Reading a nanobody interface with PqqD

The target is the pyrroloquinoline quinone biosynthesis peptide chaperone PqqD, from Chthoniobacterales: MPNTEINPQSRPALAPKVRLQTDQVTGKTVLLYPEGLLQLNSTAQAVVSRCDGKISVDDILCSLGEEYEVGVETLRSDVSEIFSELHQRRLLVFNL

The starting binder is a nanobody: QVQLQESGGGLVQAGGSLRLSCAASGSISILNILGWYRQAPGKQRELVAHSTKGGITTYADSVKGRFTISRDNAKNTVYLQMNSLKPEDTAVYYCNALKYRSPYLTDVYWGQGTQVTVSS

Predicted starting complex, target first:
């Protein structure tokens, strides 16, 4: 696996020209961007909806852990995988 | 990147038939879902039919018994045979494809659309 270390204090946000929408046809949450459209499951939606550029990766993890009552290690793994994929595709930016 | 190209649309008399085709290019893997949606003027885009790569099909109630979806996995191509066409079937028909990337993320692809017009 390529190293996808994301600074836990960074504040993720949607990259320029990327929008989060509900697809009116399917009811699924999608990311729209100039080259395509990416459908998110409920977990990815919960992560991405918190990516407002104002709270850190660690803050997002804490918020999710509280809301969903999920074990920290499992949550961290899922969230890291989602962030890594979206960062690699340039759909999220991670600013300090 | 996957690009979808529809063909086979046109003008047809009520009761007639058309066969739509959609070829997916740029994908080396078999697409998980291929299907058809349609959008009439002033209405939301709606599902017409879709097919899994394993051949499980789903149809909108309004087209059951009249339309048949099929796919050729080797060519990443999907077809829609439309029989007993009605004026209500008039719409732009869009090819749609899904490619599962992870348990969390699915790529969605749309064609540009092909016009089907059914005259009374």
């Amino acid at each position: 696996m390529p190293n996808t270390e994301i600074n836990p204090q960074s504040r993720p946000a949607l990259a320029p020209k990327v929008r989060l929408q509900t697809d009116q046809v399917t009811g699924k949450t999608v990311l729209l961007y100039p080259e395509g459209l990416l459908q998110l499951n409920s977990t990815a939606q919960a992560v991405v909806s918190r990516c407002d550029g104002k709270i850190s990766v660690d803050d997002i993890l804490c918020s999710l852990g509280e809301e969903y009552e999920v074990g920290v290690e499992t949550l961290r793994s899922d969230v890291s995988e989602i962030f890594s994929e979206l960062h690699q595709r340039r759909l999220l930016v991670f600013n300090l | 990147q996957v690009q979808l190209q529809e063909s086979g649309g046109g003008l047809v008399q009520a009761g007639g038939s058309l066969r739509l085709s959609c070829a997916a290019s740029g994908s080396i893997s078999i697409l998980n879902i291929l299907g058809w949606y349609r959008q009439a003027p002033g209405k939301q885009r709606e599902l017409v039919a879709h097919s899994t790569k394993g051949g499980i099909t789903t149809y909108a109630d309004s087209v059951k018994g009249r339309f048949t979806i099929s796919r050729d996995n080797a060519k990443n191509t999907v077809y829609l045979q439309m029989n007993s066409l009605k004026p209500e079937d008039t719409a732009v028909y869009y090819c749609n494809a899904l490619k599962y990337r992870s348990p969390y993320l699915t790529d969605v692809y749309w064609g540009q659309g092909t016009q089907v017009t059914v005259s009374s």

Residues are numbered sequentially along each chain, without an antibody numbering scheme. The target site combines strand residues Tyr33 and Leu37 to Leu40, loop residues including Val25 and Asn41, and a helical surface including Asp78, Glu81, Ile82, Glu85, Leu86 and Arg89. The binder's CDR3 loop runs along the strand and reaches the helix, while its framework Tyr37 and Arg45 rest on target Val25.

All structures and all gains or losses in binding are computed, with no experiment to confirm them. Each step makes swaps in the reference, the best binder so far.

1. What follows from changing proline 103 to threonine and threonine 106 to tyrosine? Prediction: The variant ranks far lower. The original residues hydrogen-bond through the backbone to target Asn41 and Gln39, respectively. The variant has no reliable placement on the target, and neither swap can be singled out.

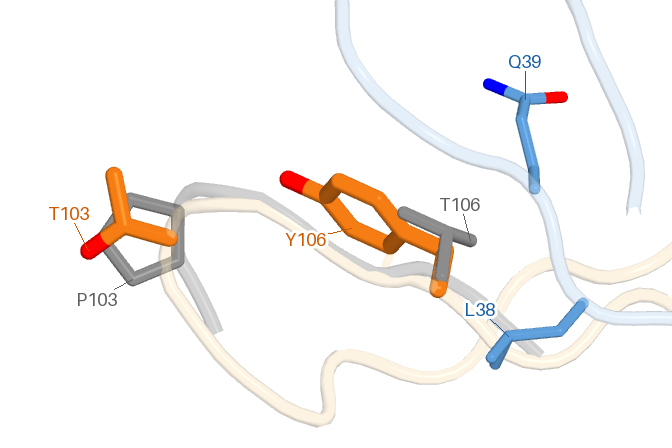
Tyr106 and Thr103 are shown near target Leu38 and Gln39, with old side chains gray, new ones orange and target residues blue. Dashes in these pictures mark polar contacts in a single prediction; the text counts only contacts that most of the models share.

2. How do arginine 101 to tryptophan and leucine 105 to phenylalanine fare? Prediction: This is a better predicted binder and becomes the reference. Arg101 sits near the like charge of target Arg89, whereas Trp101 lies against that residue. Phe105 keeps leucine's contacts with target Leu38, Glu85 and Leu86 and adds Leu40, Ala44 and Ile82. Binder Ser102 gains a hydrogen bond to target Glu85. Less repulsion and fuller packing may both contribute.

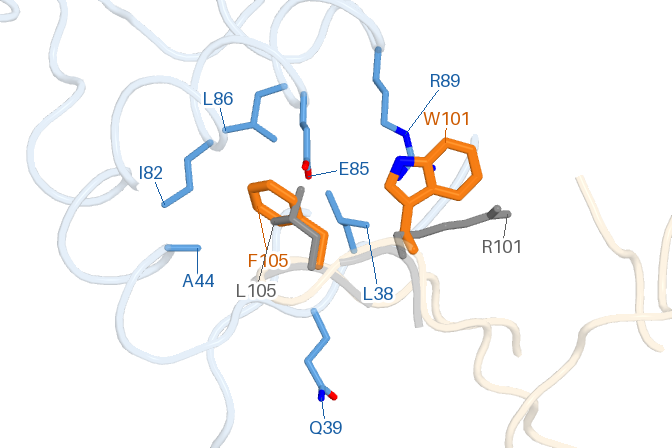
Phe105 and Trp101 appear with target Leu38, Ile82, Leu86 and Arg89.

3. What about tyrosine 104 to arginine with threonine 106 to tryptophan? Prediction: The pair greatly underperforms in silico. In the reference, Tyr104 lies along the target helix and hydrogen-bonds to Asp78, while both positions pair with the target backbone. No dependable complex emerges to show which interactions suffer.

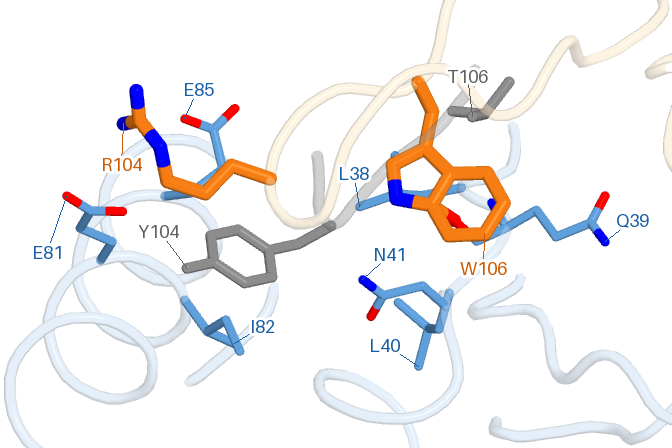
Arg104 and Trp106 appear with target Gln39, Asn41, Glu81 and Glu85.

4. What does asparagine 32 to aspartate do in CDR1? Prediction: It is predicted to boost binding and is carried forward. Neither residue touches the target steadily, so the contacts do not explain the gain.

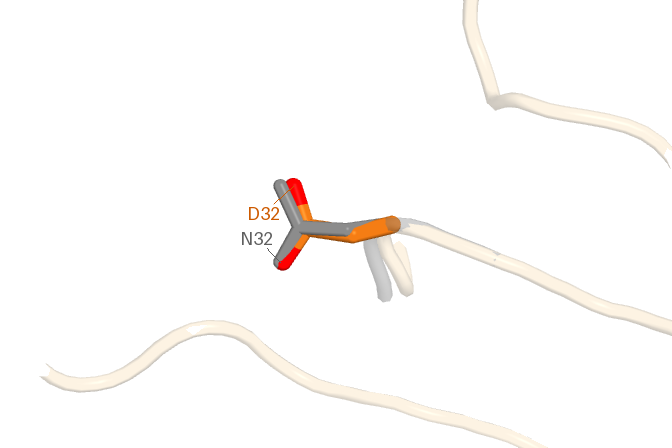
The swap to Asp32 is shown, with no target residue close enough to draw.

5. How do phenylalanine 105 to tyrosine and aspartate 107 to leucine compare? Prediction: They are far inferior by the score. Tyr105 retains phenylalanine's contacts and adds a hydrogen bond to the backbone of target Ile82. Leu107 touches target Leu38 and Arg89 but gives up the salt bridge to Arg89. Losing that charge pair, or placing a hydroxyl among greasy residues, could be costly.

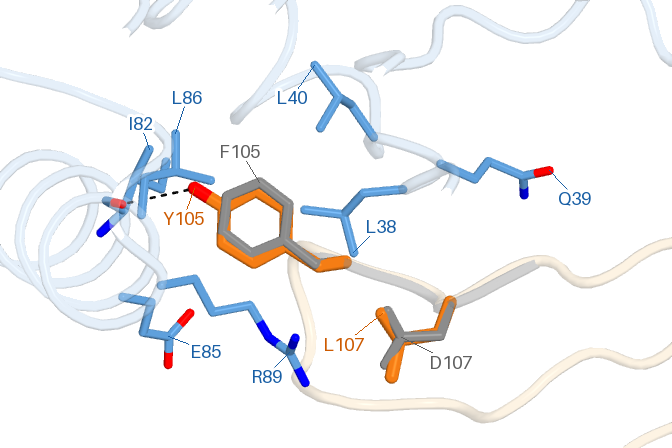
Tyr105 and Leu107 appear with target Leu38, Ile82 and Arg89.

6. What happens with tyrosine 104 to arginine alone? Prediction: It ranks lower. Arg104 forms salt bridges with target Asp78, Glu81 and Glu85, yet binder Pro103 loses its bond to target Asn41, and binder Phe105 no longer touches target Ile82. Charge pairing apparently cannot replace the ring's fit. The larger drop in step 3 suggests Trp106 adds a penalty there.

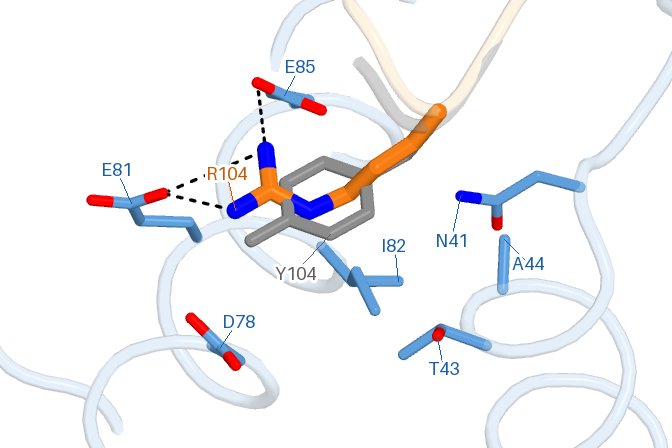
Arg104 appears with target Asp78, Glu81, Ile82 and Glu85.

7. Where do tryptophan 101 to threonine and proline 103 to glutamate lead? Prediction: The variant ranks about level, and the reference stays. Thr101 trades tryptophan's packing against target Leu38, Glu85 and Arg89 for a hydrogen bond to Arg89. Glu103 keeps the backbone bond to target Asn41 but approaches the like charge of Glu81. The swaps could be neutral or could offset each other.

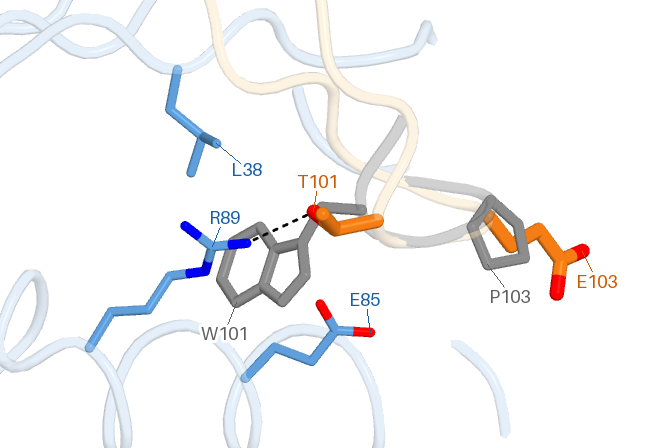
Thr101 and Glu103 are shown with target Leu38, Glu85 and Arg89.

8. What comes of phenylalanine 105 to leucine and valine 108 to leucine? Prediction: The result is a much poorer predicted binder. Leu105 loses touch with target Leu40, Ala44 and Ile82. Leu108 preserves valine's backbone pairing and packing with target Leu37. Lost packing is the visible change, but the contacts cannot apportion the drop.

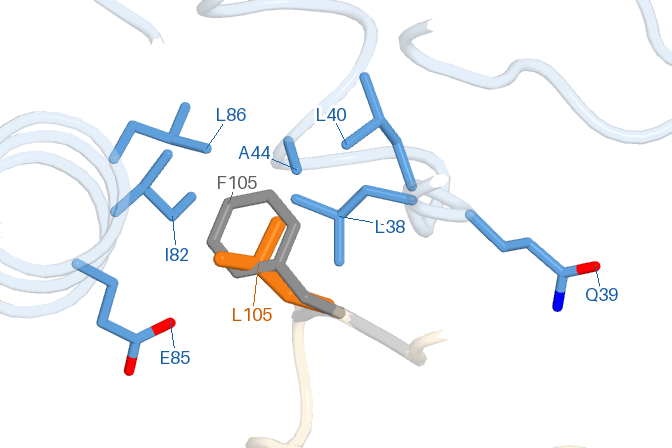
Leu105 appears with target Leu38, Leu40, Ala44, Ile82 and Leu86.

9. What comes of proline 103 to glutamate and phenylalanine 105 to leucine? Prediction: The pair outperforms the reference in silico and replaces it. Glu103 keeps the backbone bond to target Asn41, though near the like charge of Asp78. Leu105 touches only target Leu38 and Leu86, while binder Trp101 gains contact with target Gln88. These contacts do not readily explain the gain. Since leucine is acceptable here, suspicion in step 8 shifts toward Leu108.

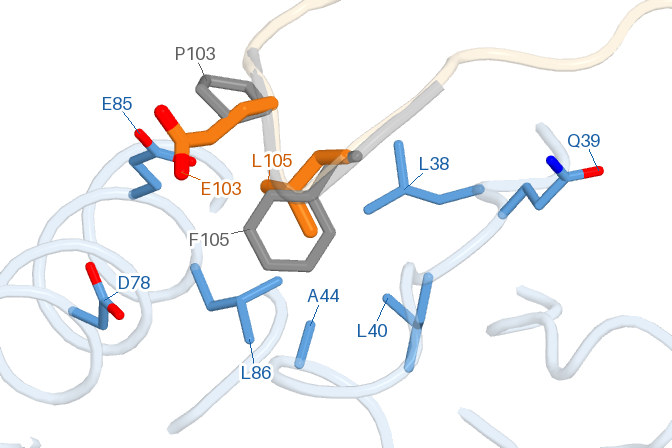
Leu105 and Glu103 appear with target Leu38, Asp78 and Leu86.

10. How do glutamate 103 to serine and valine 108 to phenylalanine perform? Prediction: They rank far lower. The reference's backbone bonds to target Asn41 and Leu37 cannot be traced, because the variant's placement is uncertain. A ring may crowd the strand at 108, but Ser103 could also matter.

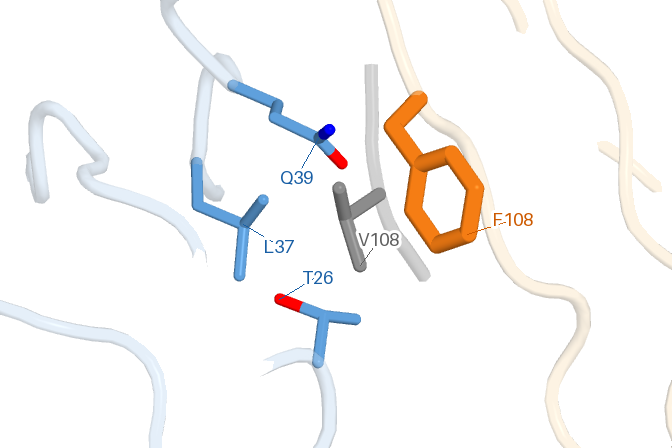
Phe108 appears with target Thr26, Leu37 and Gln39.

11. What is the effect of threonine 106 to glutamate and aspartate 107 to glutamate? Prediction: They are predicted to diminish binding sharply. Glu106 keeps the backbone pairing with target Gln39 and adds packing and a hydrogen bond there. Glu107 bonds to target Tyr33 instead of bridging to Arg89. Binder Trp101 shifts from target Glu85 and Gln88 toward Leu38 and Leu91, and binder Ser102 loses its bond to target Glu85. Keeping the charge at 107 does not preserve the geometry.

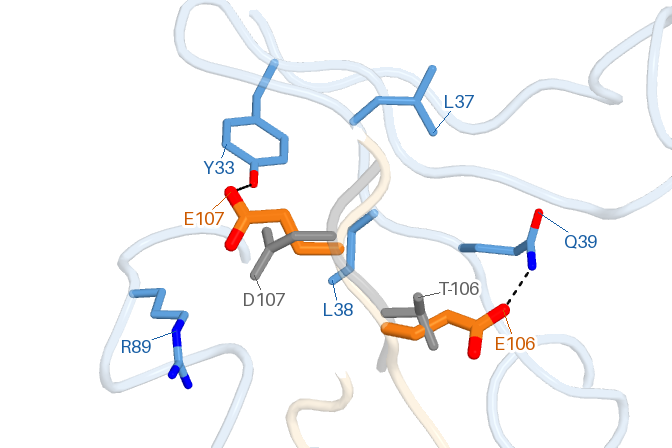
Glu106 and Glu107 appear with target Tyr33, Gln39 and Arg89.

12. And threonine 106 to leucine with aspartate 107 to glutamate? Prediction: This pair also ranks far lower. Leu106 holds the backbone pairing and leans on target Gln39. Glu107 again turns from target Arg89 to Tyr33, with the same changes at binder Trp101 and Ser102. The repetition implicates the longer acid, although both variants also lack Thr106.

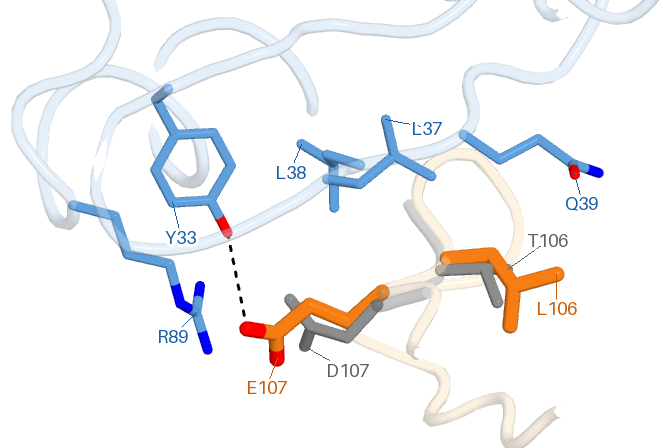
Glu107 and Leu106 appear with target Tyr33, Gln39 and Arg89.

13. How do threonine 106 to phenylalanine and aspartate 107 to tyrosine fare? Prediction: The variant is far inferior by the score, with no trustworthy binding arrangement. Large rings replace the small residues that engage target Gln39 and Arg89, and tyrosine cannot supply aspartate's salt bridge. Bulk and lost charge are both plausible causes.

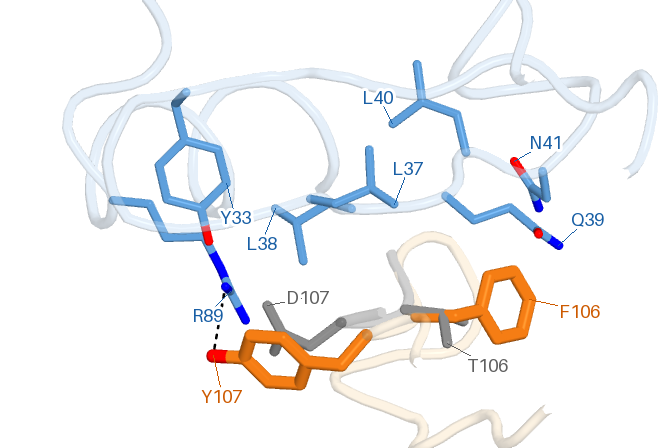
Tyr107 and Phe106 appear with target Leu38, Gln39 and Arg89.

14. What follows from tyrosine 104 to histidine and leucine 105 to aspartate? Prediction: The variant underperforms heavily in silico and finds no clear position on the target. Histidine offers a smaller, more polar ring to target Ile82, and aspartate puts a charge where leucine meets target Leu38 and Leu86. Either may be unfavorable.

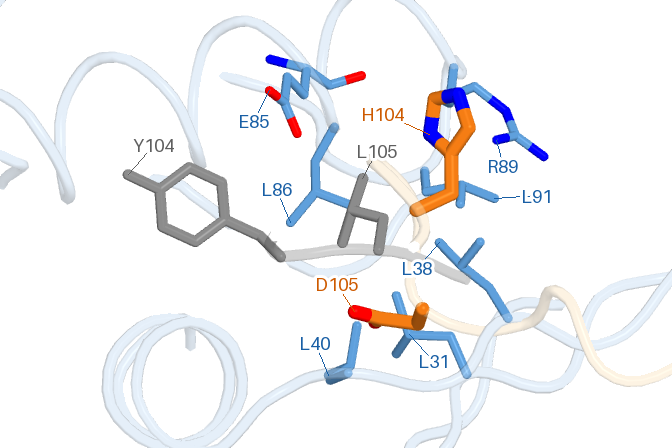
His104 and Asp105, laid onto the earlier design's pose, are shown with target Leu38, Glu85 and Leu86.

15. What about serine 102 to tyrosine with valine 108 to phenylalanine? Prediction: This is a much poorer predicted binder. Ser102 bonds to target Glu85 and Val108 fits against target Leu37, but their replacements yield no convincing complex. Phe108 is shared with step 10, suggesting a poor fit without clearing Tyr102.

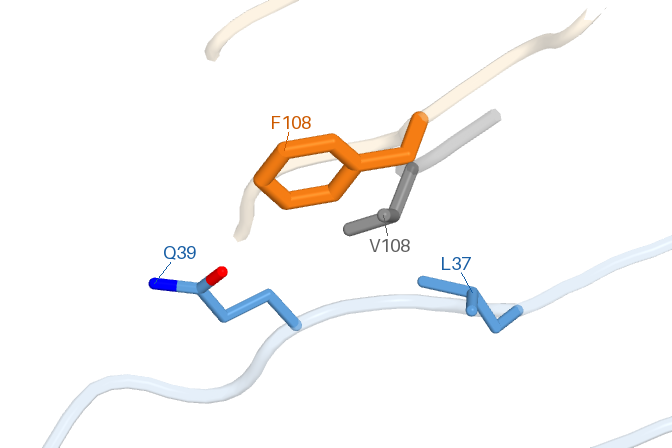
Phe108 appears with target Leu37 and Gln39.

16. Where do tyrosine 104 to phenylalanine and leucine 105 to glutamine lead? Prediction: They rank far lower, and the docking is unresolved. One swap removes the hydroxyl available to target Asp78, and the other brings a polar amide to the spot beside target Leu38 and Leu86. This step alone cannot separate them.

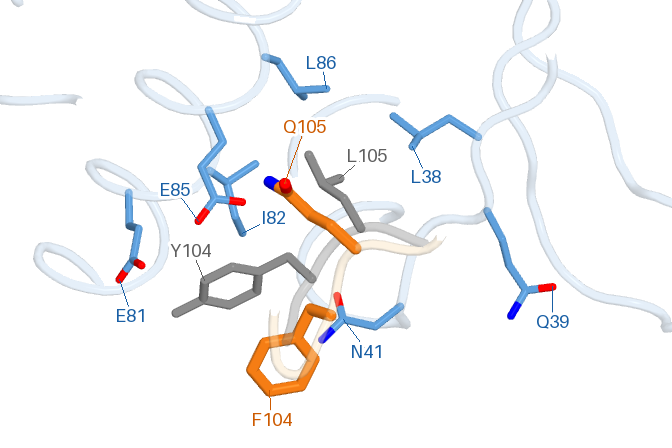
Phe104 and Gln105, laid onto the earlier design's pose, are shown with target Leu38, Ile82 and Leu86.

17. What does tyrosine 104 to phenylalanine do alone? Prediction: Modelled binding is essentially unchanged, and the reference stays. Phe104 loses the hydrogen bond to target Asp78 but keeps the backbone pairing with Asn41 and the packing along the helix, adding Thr43. The ring seems to matter more than its hydroxyl, which points to Gln105 in step 16.

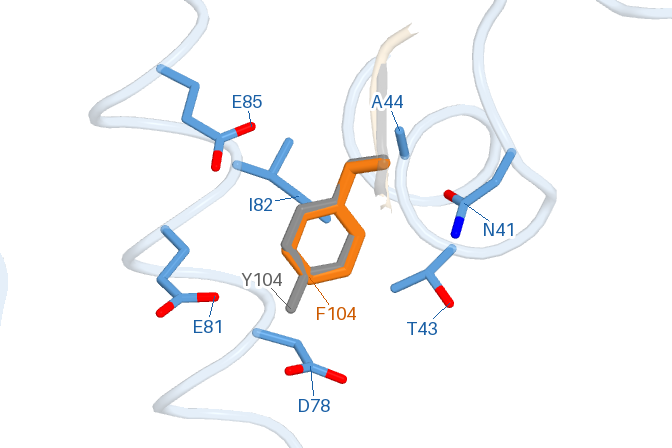
Phe104 appears with target Asn41, Thr43, Asp78 and Ile82.

18. What if tyrosine 104 to phenylalanine accompanies valine 108 to isoleucine? Prediction: The pair is inferior by the score. Phe104 sits as in step 17, while Ile108 keeps valine's interactions with target Leu37 and also touches Gln39. Because Phe104 alone is neutral, isoleucine probably causes the decline, perhaps through its extra bulk.

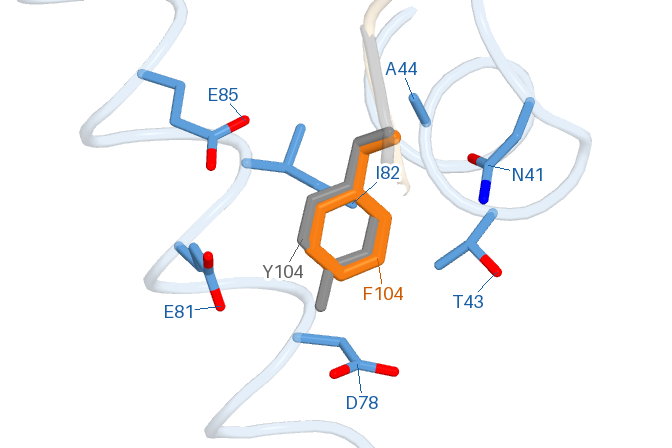
Phe104 appears with target Asn41, Thr43, Glu81 and Ile82.

19. How do threonine 106 to leucine and valine 108 to tyrosine perform? Prediction: They are predicted to diminish binding greatly, and no credible pose results. Both enlarge residues that pair with the target strand, at Gln39 and Leu37. Threonine and valine branch next to the backbone and favor strand geometry, so shape may matter alongside size.

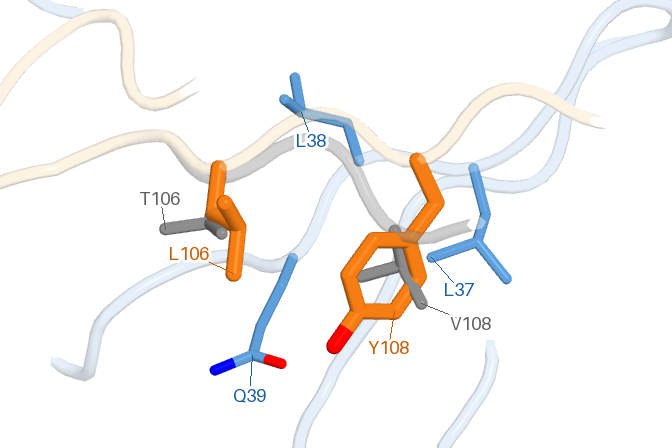
Tyr108 and Leu106 appear with target Leu37, Leu38 and Gln39.

The best design overall comes from step 9: QVQLQESGGGLVQAGGSLRLSCAASGSISILDILGWYRQAPGKQRELVAHSTKGGITTYADSVKGRFTISRDNAKNTVYLQMNSLKPEDTAVYYCNALKYWSEYLTDVYWGQGTQVTVSS

It differs from the start by Asp32, Trp101 and Glu103, with position 105 back to leucine. It is a far better predicted binder than the start, and its interface is modelled with confidence.

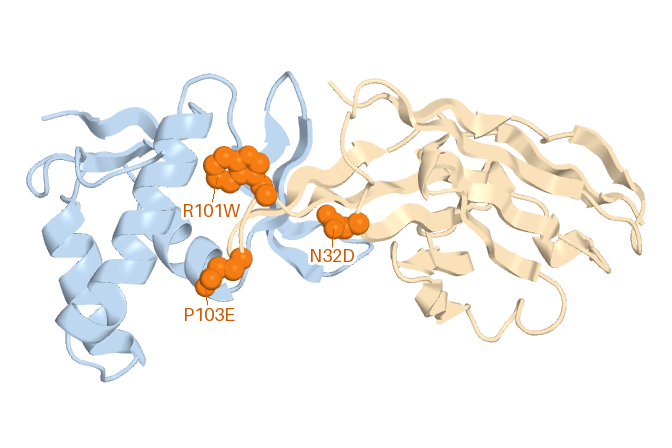
The final complex shows the target in pale blue, the binder in pale orange and side chains that differ from the start as orange spheres.

The predictions favor a CDR3 whose positions 108, 106 and 104 pair with the backbone of target Leu37, Gln39 and Asn41. Compact Val108 and Thr106 suit this stretch, and every variant enlarging either ranks lower, though always alongside another swap. Position 104 favors tyrosine or phenylalanine against target Ile82, and 105 favors leucine or phenylalanine against target Leu38 and Leu86. Target Arg89 appears best served by binder Asp107 and an uncharged residue such as tryptophan at 101, while binder Ser102 bonds to target Glu85. Binder Asp32 is favored, and Glu103 is favored together with Leu105, for reasons the contacts leave open.

The predictions argue against arginine at 104, polar side chains at 105, replacing Asp107 even with glutamate, and adding bulk along the strand merely to gain contacts.